# Fitting a minibinder to a Trichomonas flavodoxin, change by change

How do you grip a surface that is already comfortable in water? This site on a flavodoxin family protein from Trichomonas vaginalis is lined with lysines, arginines and small polar residues, with only modest patches of hydrocarbon between them. A binder has to cover those patches while compensating the polar groups for the water it displaces.

Target sequence: MLERSMIAYATQRGTAAAAAQRFSEILHMPVSSVTDIHPADLKQYNKIVLVVSNYGHGEAPPQCEAFFEEFFAIKDPDYFNGVQFAVFGCGSSKKAPYYLTFTKNVEQKMIELGATKIAEMGFVDSKNPDKSAIETWPVQLKFDEL

Starting binder: QYDDDDYDSLKFALALLLDQMSAKGNPAARALYYYYYNQLNKAKKKKDKKDKDDDEDDAAAKAAKKQ

Predicted starting complex, target first:
């Protein structure tokens, strides 16, 4: 439906959940774990923020595998037409070069499915944590200009 | 190969949630805080056990190698 928004987070250790919760307060958008929804549920929103943790060698958090198996299996290039999105990644630079790989894959998949990226990827590094990244990144989102 | 990435992530998440709890009675942040606080305690128990075992093994291997 028009003017519906969602923040969806994928977390193993809570950083993405905590960031998503704060983004919800700043952006006035509802928030849900990807473990509580299916990719098809995202089609009902025109404004999506994805907050995802990177795991292992650029993999989804293990408890979120079901969502991402379905998500990456979608092939319709028009699946998210009319959806505007931005992605925020959580990872550790201790796992370079892999620490943002999954987040980049999610961003690229949204583009392949027809969604419009409206901001550069945000990130926070748990090795060098910076709360200001979480406070400042959502201010850059320009959903309202639609 | 093991490191403290999970530990660093849990600690940062708790710090963020604590800030959110402190603002105005925020039941969502409170629920998340307790959930990840319990995970931190489980991770500390596993880490402390692993480090203790690894240190003992390293000391024994080092002594054997010296002989």

All structures and outcomes here are computed, and none is measured.

The 67-residue binder makes most of its contacts through its first helix, with help from the second and the loop between them. Every change is made to the binder, and each design is compared with the parent sequence, meaning the best one so far. A design replaces the parent only if it is predicted to bind better.

## D5E/D6E/F12Q/Q20R

Along the binder's first helix, Asp5 pairs with target Lys95, Asp6 with Arg13, and Gln20 hydrogen-bonds to the backbone of Ala18. Phe12 lies against a target patch that includes Thr15, Val124 and Ile134. With D5E/D6E/F12Q/Q20R, predicted binding is much looser, and no reliable bound arrangement emerges. Trading an aromatic ring for an amide may leave that patch poorly covered, though the blame could lie with any of these changes.

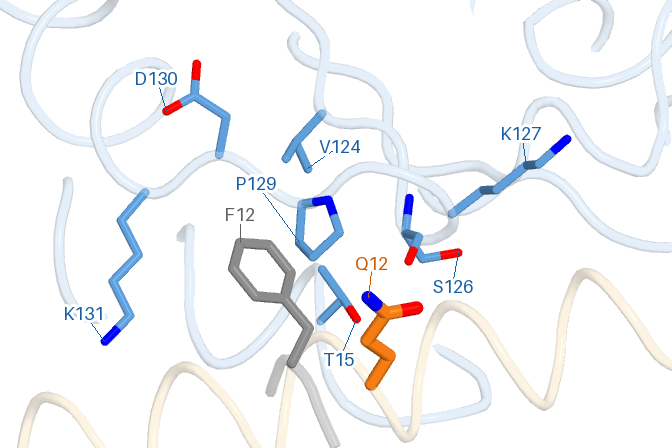
F12Q overlaid on the parent's pose near Thr15, Val124 and Lys131, with the old side chain gray, the new one orange and target residues blue. The close-ups each come from a single predicted structure, whose polar contacts are dashed; the discussion ignores those that don't recur across predictions.

## D3G/F12A/L17Y

Binder Asp3 has no lasting target contact, Phe12 covers the Val124 patch, and Leu17 leans on target Ala18. This variant's computed affinity sinks far below the parent's, and its placement is uncertain. Alanine may leave a hollow where the ring sat, while tyrosine could crowd Ala18.

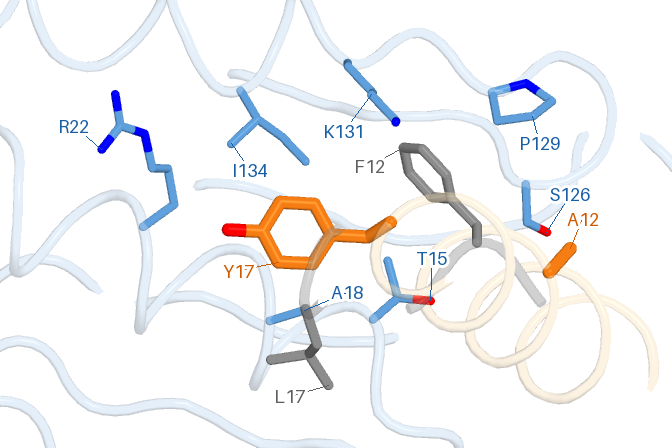
F12A and L17Y overlaid on the parent's pose, near target Thr15, Ala18 and Ile134.

## L17T/Q20L

Binder Leu17 and Gln20 both meet target Ala18, and Gln20 also reaches Gln21 and Arg22. Once L17T/Q20L is in place, the binder is expected to hold far more weakly, with no dependable docking. The pair may reverse a useful pattern, putting a polar group against a methyl and hydrocarbon where a hydrogen bond was.

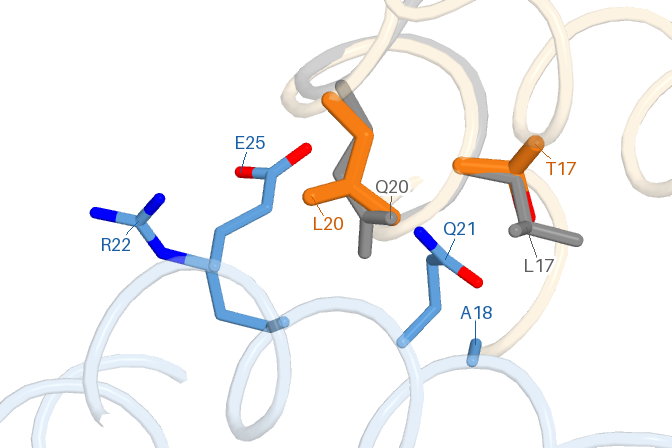
Q20L and L17T beside target Ala18, Gln21 and Arg22.

## D6E/D8V/F12Y/Y36F

Binder Asp6 and Asp8 form salt bridges with target Arg13 and Lys94, respectively. Phe12 sits by Val124, and Tyr36, on the second helix, rests against Arg13 and Gly14. These changes give much looser predicted binding and an unresolved pose. Most are chemically modest, but valine cannot keep a salt bridge, and a hydroxyl at position 12 may be awkward to bury.

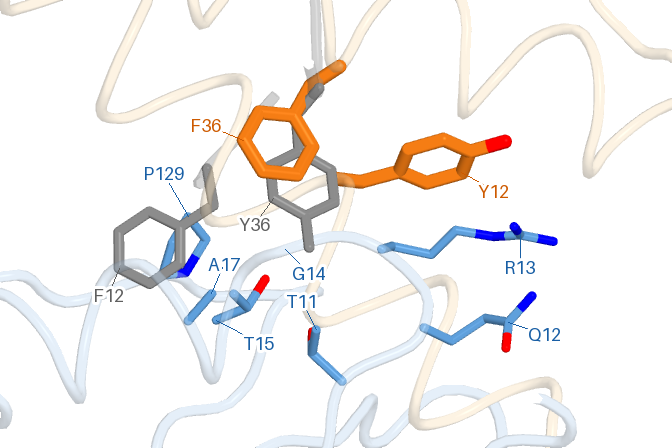
F12Y and Y36F overlaid on the parent's pose, near target Arg13, Gly14 and Thr15.

## D5E/D8W/L17I/A28L

The binder's Asp5 and Asp8 face target Lys95 and Lys94, Leu17 touches Ala18, and Ala28 just grazes Gln21. Modelled affinity falls well below that of the parent, and the binder finds no convincing position. Tryptophan removes a negative charge and adds bulk beside the target's lysines, which is one plausible cost.

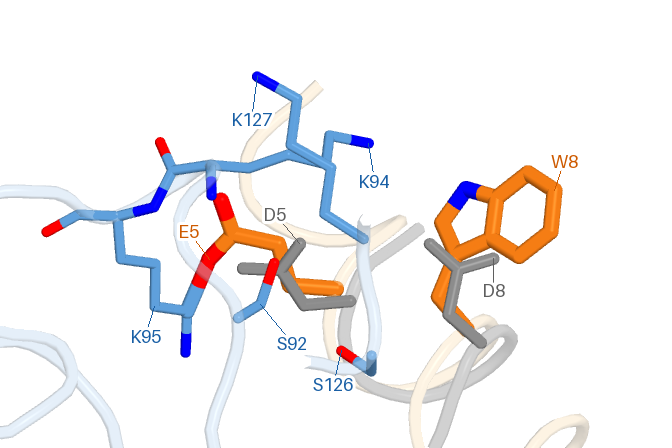
D5E and D8W near target Ser92, Lys94 and Lys95.

## D8W/L10E/Y36E

Binder Asp8 pairs with target Lys94, while Leu10 and Tyr36 both lie against Arg13. With these replaced, the binder is predicted to attach far more loosely, in no well-defined way. Glutamates might seem natural partners for an arginine, but its side chain also offers a hydrocarbon stem and a flat face, which leucine and tyrosine may cover better.

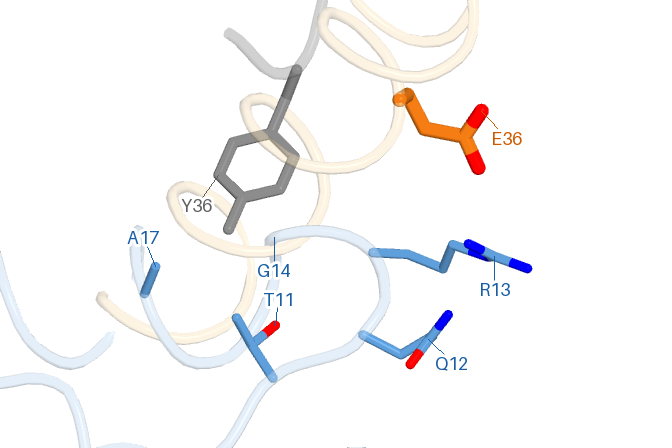
Y36E overlaid on the parent's pose, near target Arg13 and Gly14.

## L32F/Y36F

On the binder's second helix, Leu32 contacts target Ala17 and Gln21, and Tyr36 contacts Arg13 and Gly14. For L32F/Y36F, the prediction is much weaker binding without a trustworthy pose. Both positions stay hydrophobic, so shape or the missing hydroxyl may matter, although Tyr36 shows no hydrogen bond that would explain the loss.

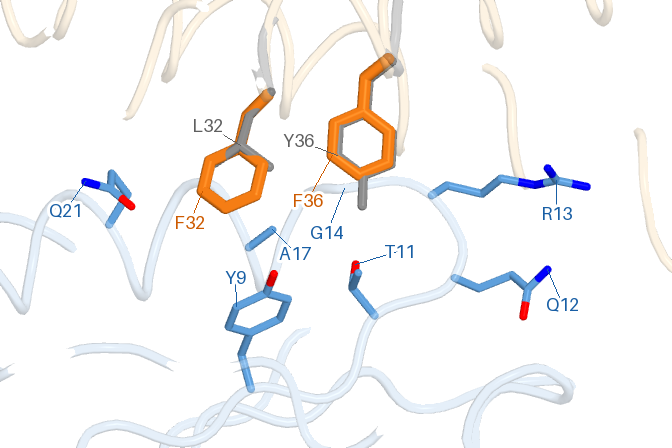
Y36F and L32F near target Arg13, Gly14, Ala17 and Gln21.

## A15R/Y36Q

Binder Ala15 only brushes target Lys131, and Tyr36 covers Arg13 and Gly14. The variant's expected affinity drops far below the parent's, leaving its docking unclear. The new arginine could repel Lys131, and glutamine lacks tyrosine's broad ring.

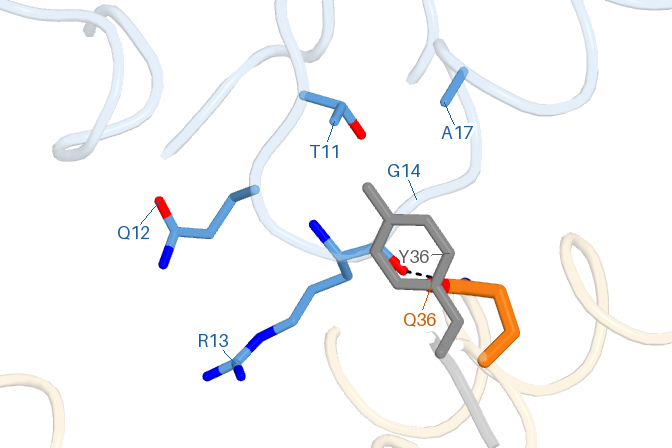
Y36Q near target Arg13, Gly14 and Ala17.

## D6A/L10N

Both old residues attend to target Arg13, Asp6 through a salt bridge and Leu10 through nonpolar contact. After D6A/L10N, modelled binding is much looser and no pose can be trusted. Removing the charge partner and the hydrocarbon together probably leaves that arginine little to hold.

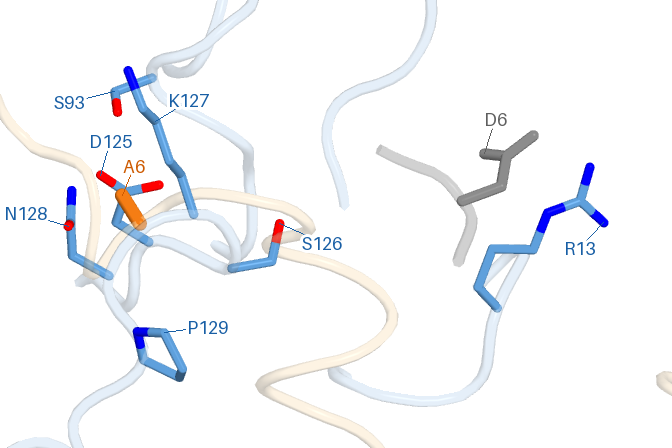
D6A overlaid on the parent's pose, with target Arg13, Ser126 and Lys127.

## Q20D/N26S/L32R/Q39Y

Binder Gln20 bonds to the backbone of target Ala18, Asn26 bonds to Glu25, Leu32 meets Ala17 and Gln21, and Gln39 skims Gln12 and Arg13. This combination is predicted to bind far more weakly, with no settled position. Aspartate may be too short for the Ala18 bond and unwelcome near Glu25, while arginine puts a charge into a packing role.

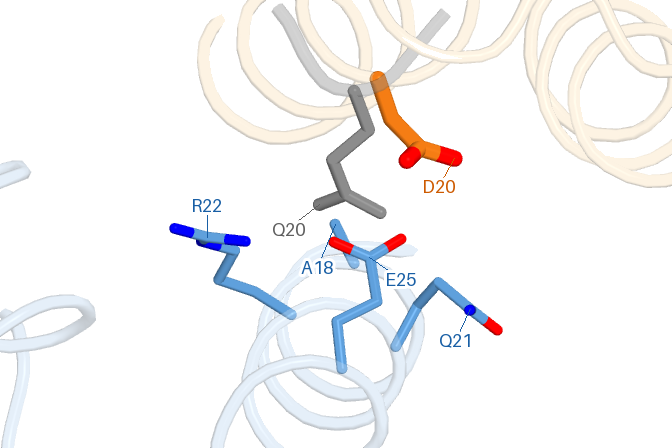
Q20D near target Ala18, Gln21, Arg22 and Glu25.

## S9E/A43M

Binder Ser9 touches target Arg13, hydrogen-bonds to Ser126 and shares a backbone hydrogen bond with Thr15. Ala43 has no regular target contact. The variant's computed affinity rises above the parent's, and it becomes the new parent sequence.

Glu9 keeps only the backbone bond, and Met43 stays clear of the target, so the contacts do not explain the gain. Flavodoxins typically hold a cofactor phosphate in a loop like the one around Thr15, which may make an acid welcome, but methionine could also help by steadying the binder's helix.

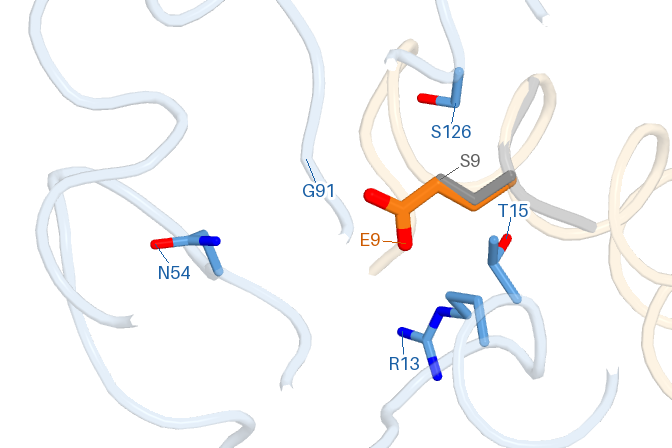
S9E near target Arg13, Thr15 and Ser126.

## Q20H/K24T/N26S

Binder Gln20 bonds to target Ala18, Lys24 has no consistent partner, and Asn26 bonds to Glu25. Once these changes are made, the binder is predicted to hold more tightly, and all are carried forward.

His20 gives up the Ala18 bond but lies along target Gln21, Arg22 and Glu25, hydrogen-bonding to Glu25. Ser26 also bonds to that glutamate, while Thr24 grazes the same area. Elsewhere, binder Glu9 adds a hydrogen bond to Thr15, and Asp5 loses its Ser92 bond but gains a salt bridge to Lys94. Better pairing of Glu25 is a plausible reason for the improvement, though no change is tested alone.

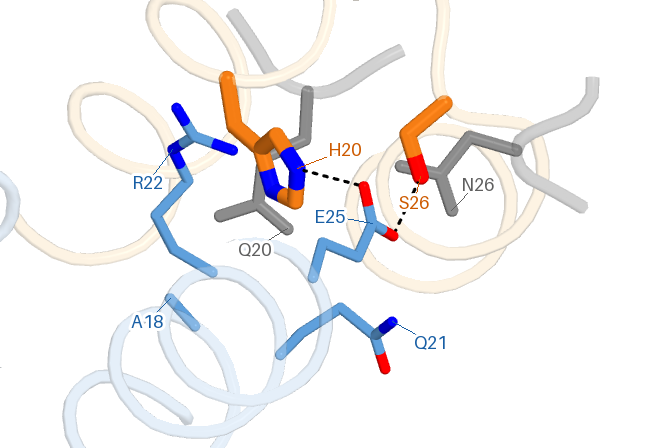
Q20H and N26S near target Gln21, Arg22 and Glu25.

## Y7F/A15S/M21I/A23L

Of these binder residues, only Ala15 has even a light contact, with target Lys131. With Y7F/A15S/M21I/A23L, predicted binding tightens, and this design becomes the parent.

Ser15 now hydrogen-bonds to Lys131, Leu23 brushes target Arg22 and Glu135, and binder Tyr2 settles against Arg13. Phe7 and Ile21 remain off the interface. A small hydroxyl suits a neighboring lysine, but the other changes may contribute too.

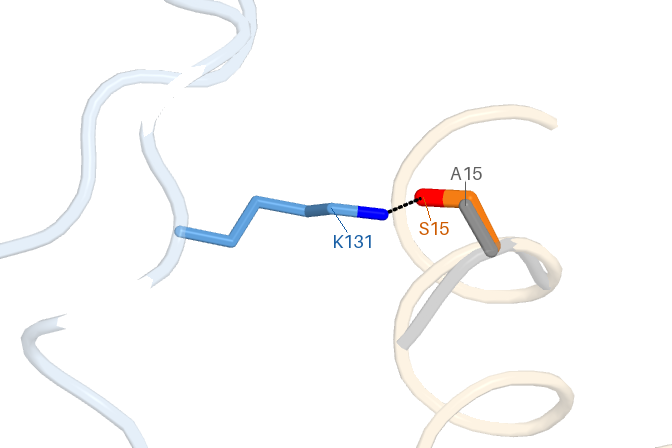
A15S beside target Lys131.

## L16I/D53Y

Binder Leu16 spans target Ala18, Lys131 and Ile134, while Asp53 sits away from the interface. The variant's modelled affinity stays about level, so the parent is retained. Ile16 keeps only the Ala18 contact, Tyr53 finds no partner, and Tyr2 leaves Arg13. A similarly sized aliphatic residue seems acceptable at 16 even with less reach.

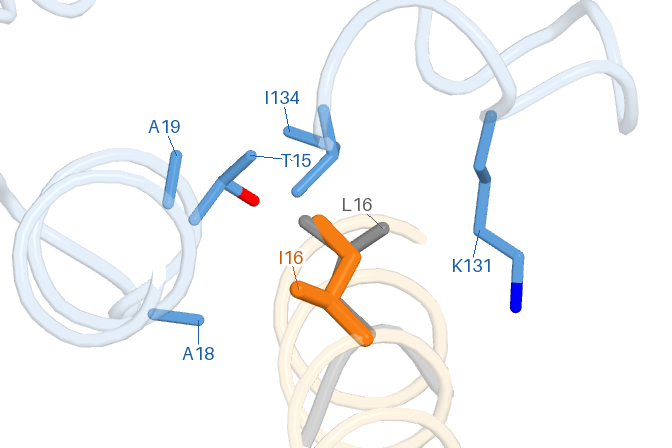
L16I near target Ala18, Lys131 and Ile134.

## F12K/L23K/A28H/Y36F

In the parent, Phe12 covers target Thr15, Val124 through Ser126, and Lys131. Leu23 skims Arg22 and Glu135, Ala28 touches Gln21, and Tyr36 meets Arg13, Gly14 and Ala17. Once these are changed, expected binding is far looser and the pose is indeterminate. A lysine at 12 may be especially costly, bringing positive charge to a partly nonpolar patch beside Lys131.

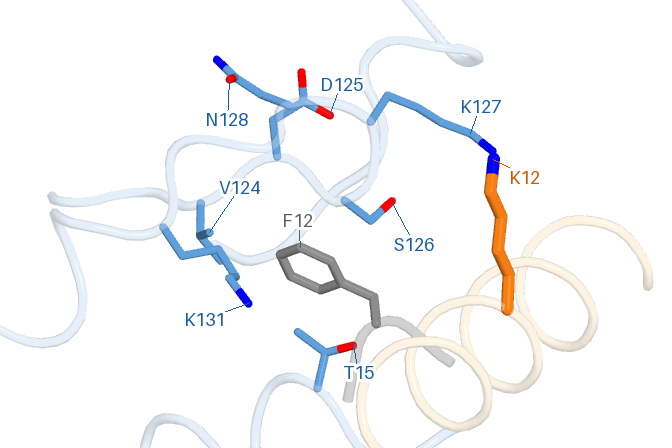
F12K overlaid on the parent's pose, near target Thr15, Val124 and Lys131.

## E9P/F12M/L16F

Binder Glu9 now hydrogen-bonds to target Thr15 and Ser126, while Phe12 and Leu16 cover the surface around Val124 and Ile134. For this design, predicted binding is much weaker.

The binder shifts on the target. Pro9 keeps the backbone bond and Arg13 contact but loses the other hydrogen bonds. Met12 no longer reaches target Asp125 or Lys131, and Phe16 trades Ala18 for Val124. Lost polar contacts and rearranged packing could both matter, as could proline's tendency to distort a helix.

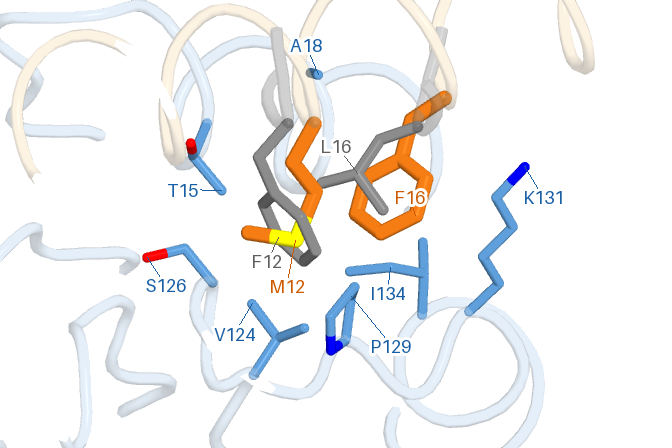
F12M and L16F near target Thr15, Ala18, Val124 and Ile134.

## L16Y/S26N

Binder Leu16 rests among target Ala18, Lys131 and Ile134, and Ser26 bonds to Glu25. This variant's computed affinity falls far below the parent's.

Yet Tyr16 keeps leucine's partners, reaches target Arg22 and hydrogen-bonds to Glu135, while Asn26 still bonds to Glu25. Binder Asp8 and Phe12 gain contacts too. However, Glu9 loses hydrogen bonds to Thr15 and Ser126, and Tyr2 leaves Arg13. The larger ring may nudge the helix out of place, showing how local gains can accompany a poorer overall fit.

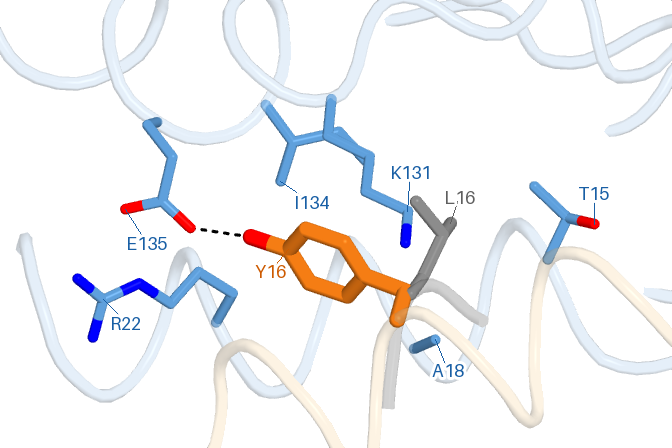
L16Y near target Ala18, Arg22, Ile134 and Glu135.

## E9Q/L10V/D57A

Binder Glu9 bonds to target Thr15 and Ser126, Leu10 touches Arg13, and Asp57 has no persistent contact. With these changes in place, the binder is predicted to hold about as before, and the parent stays.

Gln9 preserves glutamate's contacts, Val10 still meets Arg13, and Ala57 remains uninvolved. A few contacts lapse, including the bond from binder Ser15 to Lys131. This suggests that reach and hydrogen bonding matter more than charge at position 9, and that the Ser15 bond is dispensable.

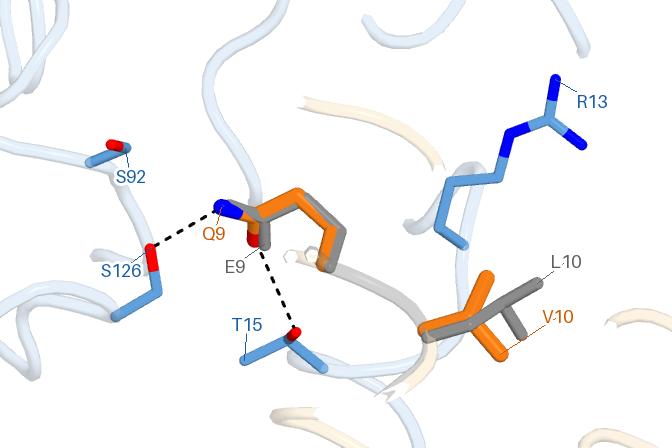
E9Q and L10V near target Arg13, Thr15 and Ser126.

## D6E/S26Y/L32N

Binder Asp6 pairs with target Arg13, Ser26 bonds to Glu25, and Leu32 lies against Gln21. D6E/S26Y/L32N gives much looser modelled binding, with no credible docked structure. A longer acid, a bulky loop residue or the loss of hydrophobic packing could each be responsible.

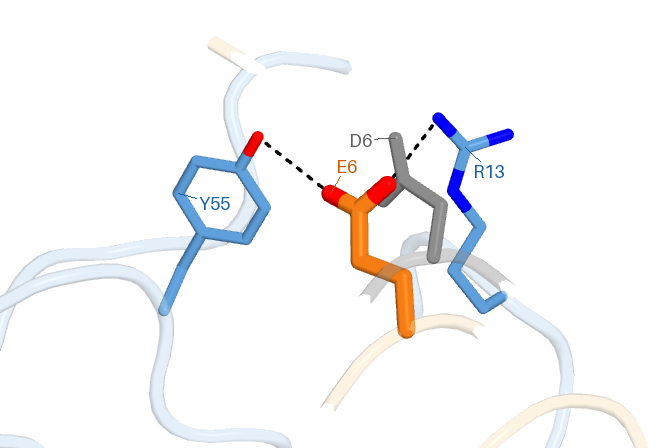
D6E near target Arg13 and Tyr55.

## What this target wants

The best design combines S9E/A43M, Q20H/K24T/N26S and Y7F/A15S/M21I/A23L. It is predicted to bind far better than the starting binder, with a confidently modelled interface.

Final binder: QYDDDDFDELKFALSLLLDHISLTGSPAARALYYYYYNQLNKMKKKKDKKDKDDDEDDAAAKAAKKQ

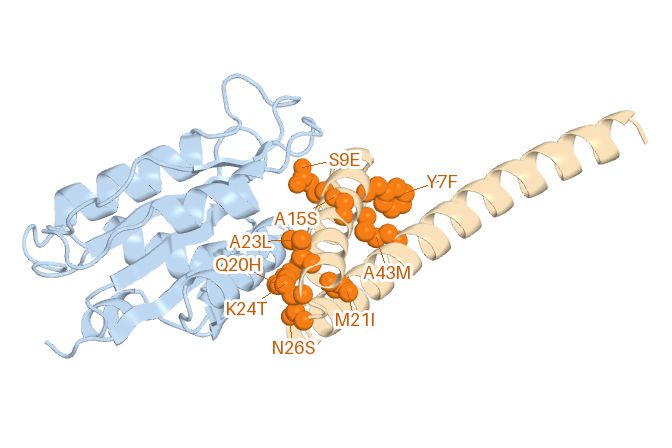
The final complex, with the target pale blue, the binder pale orange and side chains that differ from the start shown as orange spheres.

Because changes always come in groups, each positional preference is an inference. At the center, the predictions favor phenylalanine at binder position 12, over target Thr15 and Val124, with leucine or isoleucine at 16 and leucine at 17 by Ala18. Position 9 suits glutamate or glutamine, which can hydrogen-bond to Thr15 and Ser126.

Around this core, they favor binder aspartates at 5, 6 and 8, facing the target's lysines and Arg13. That arginine also takes an aliphatic residue at 10 and tyrosine at 36. Binder Asp19 and, optionally, Ser15 partner target Lys131, while His20 and Ser26 serve Glu25, and Ala28 and Leu32 sit against Gln21.

The predictions argue against aromatic rings at 16, proline at 9, polar residues at 10 or 32, and any tested replacement for Phe12, Leu17 or Tyr36. Even designs that lengthen Asp5 or Asp6 to glutamate fare poorly, so the favored binder matches the length and shape of each side chain to the site, as well as its chemistry.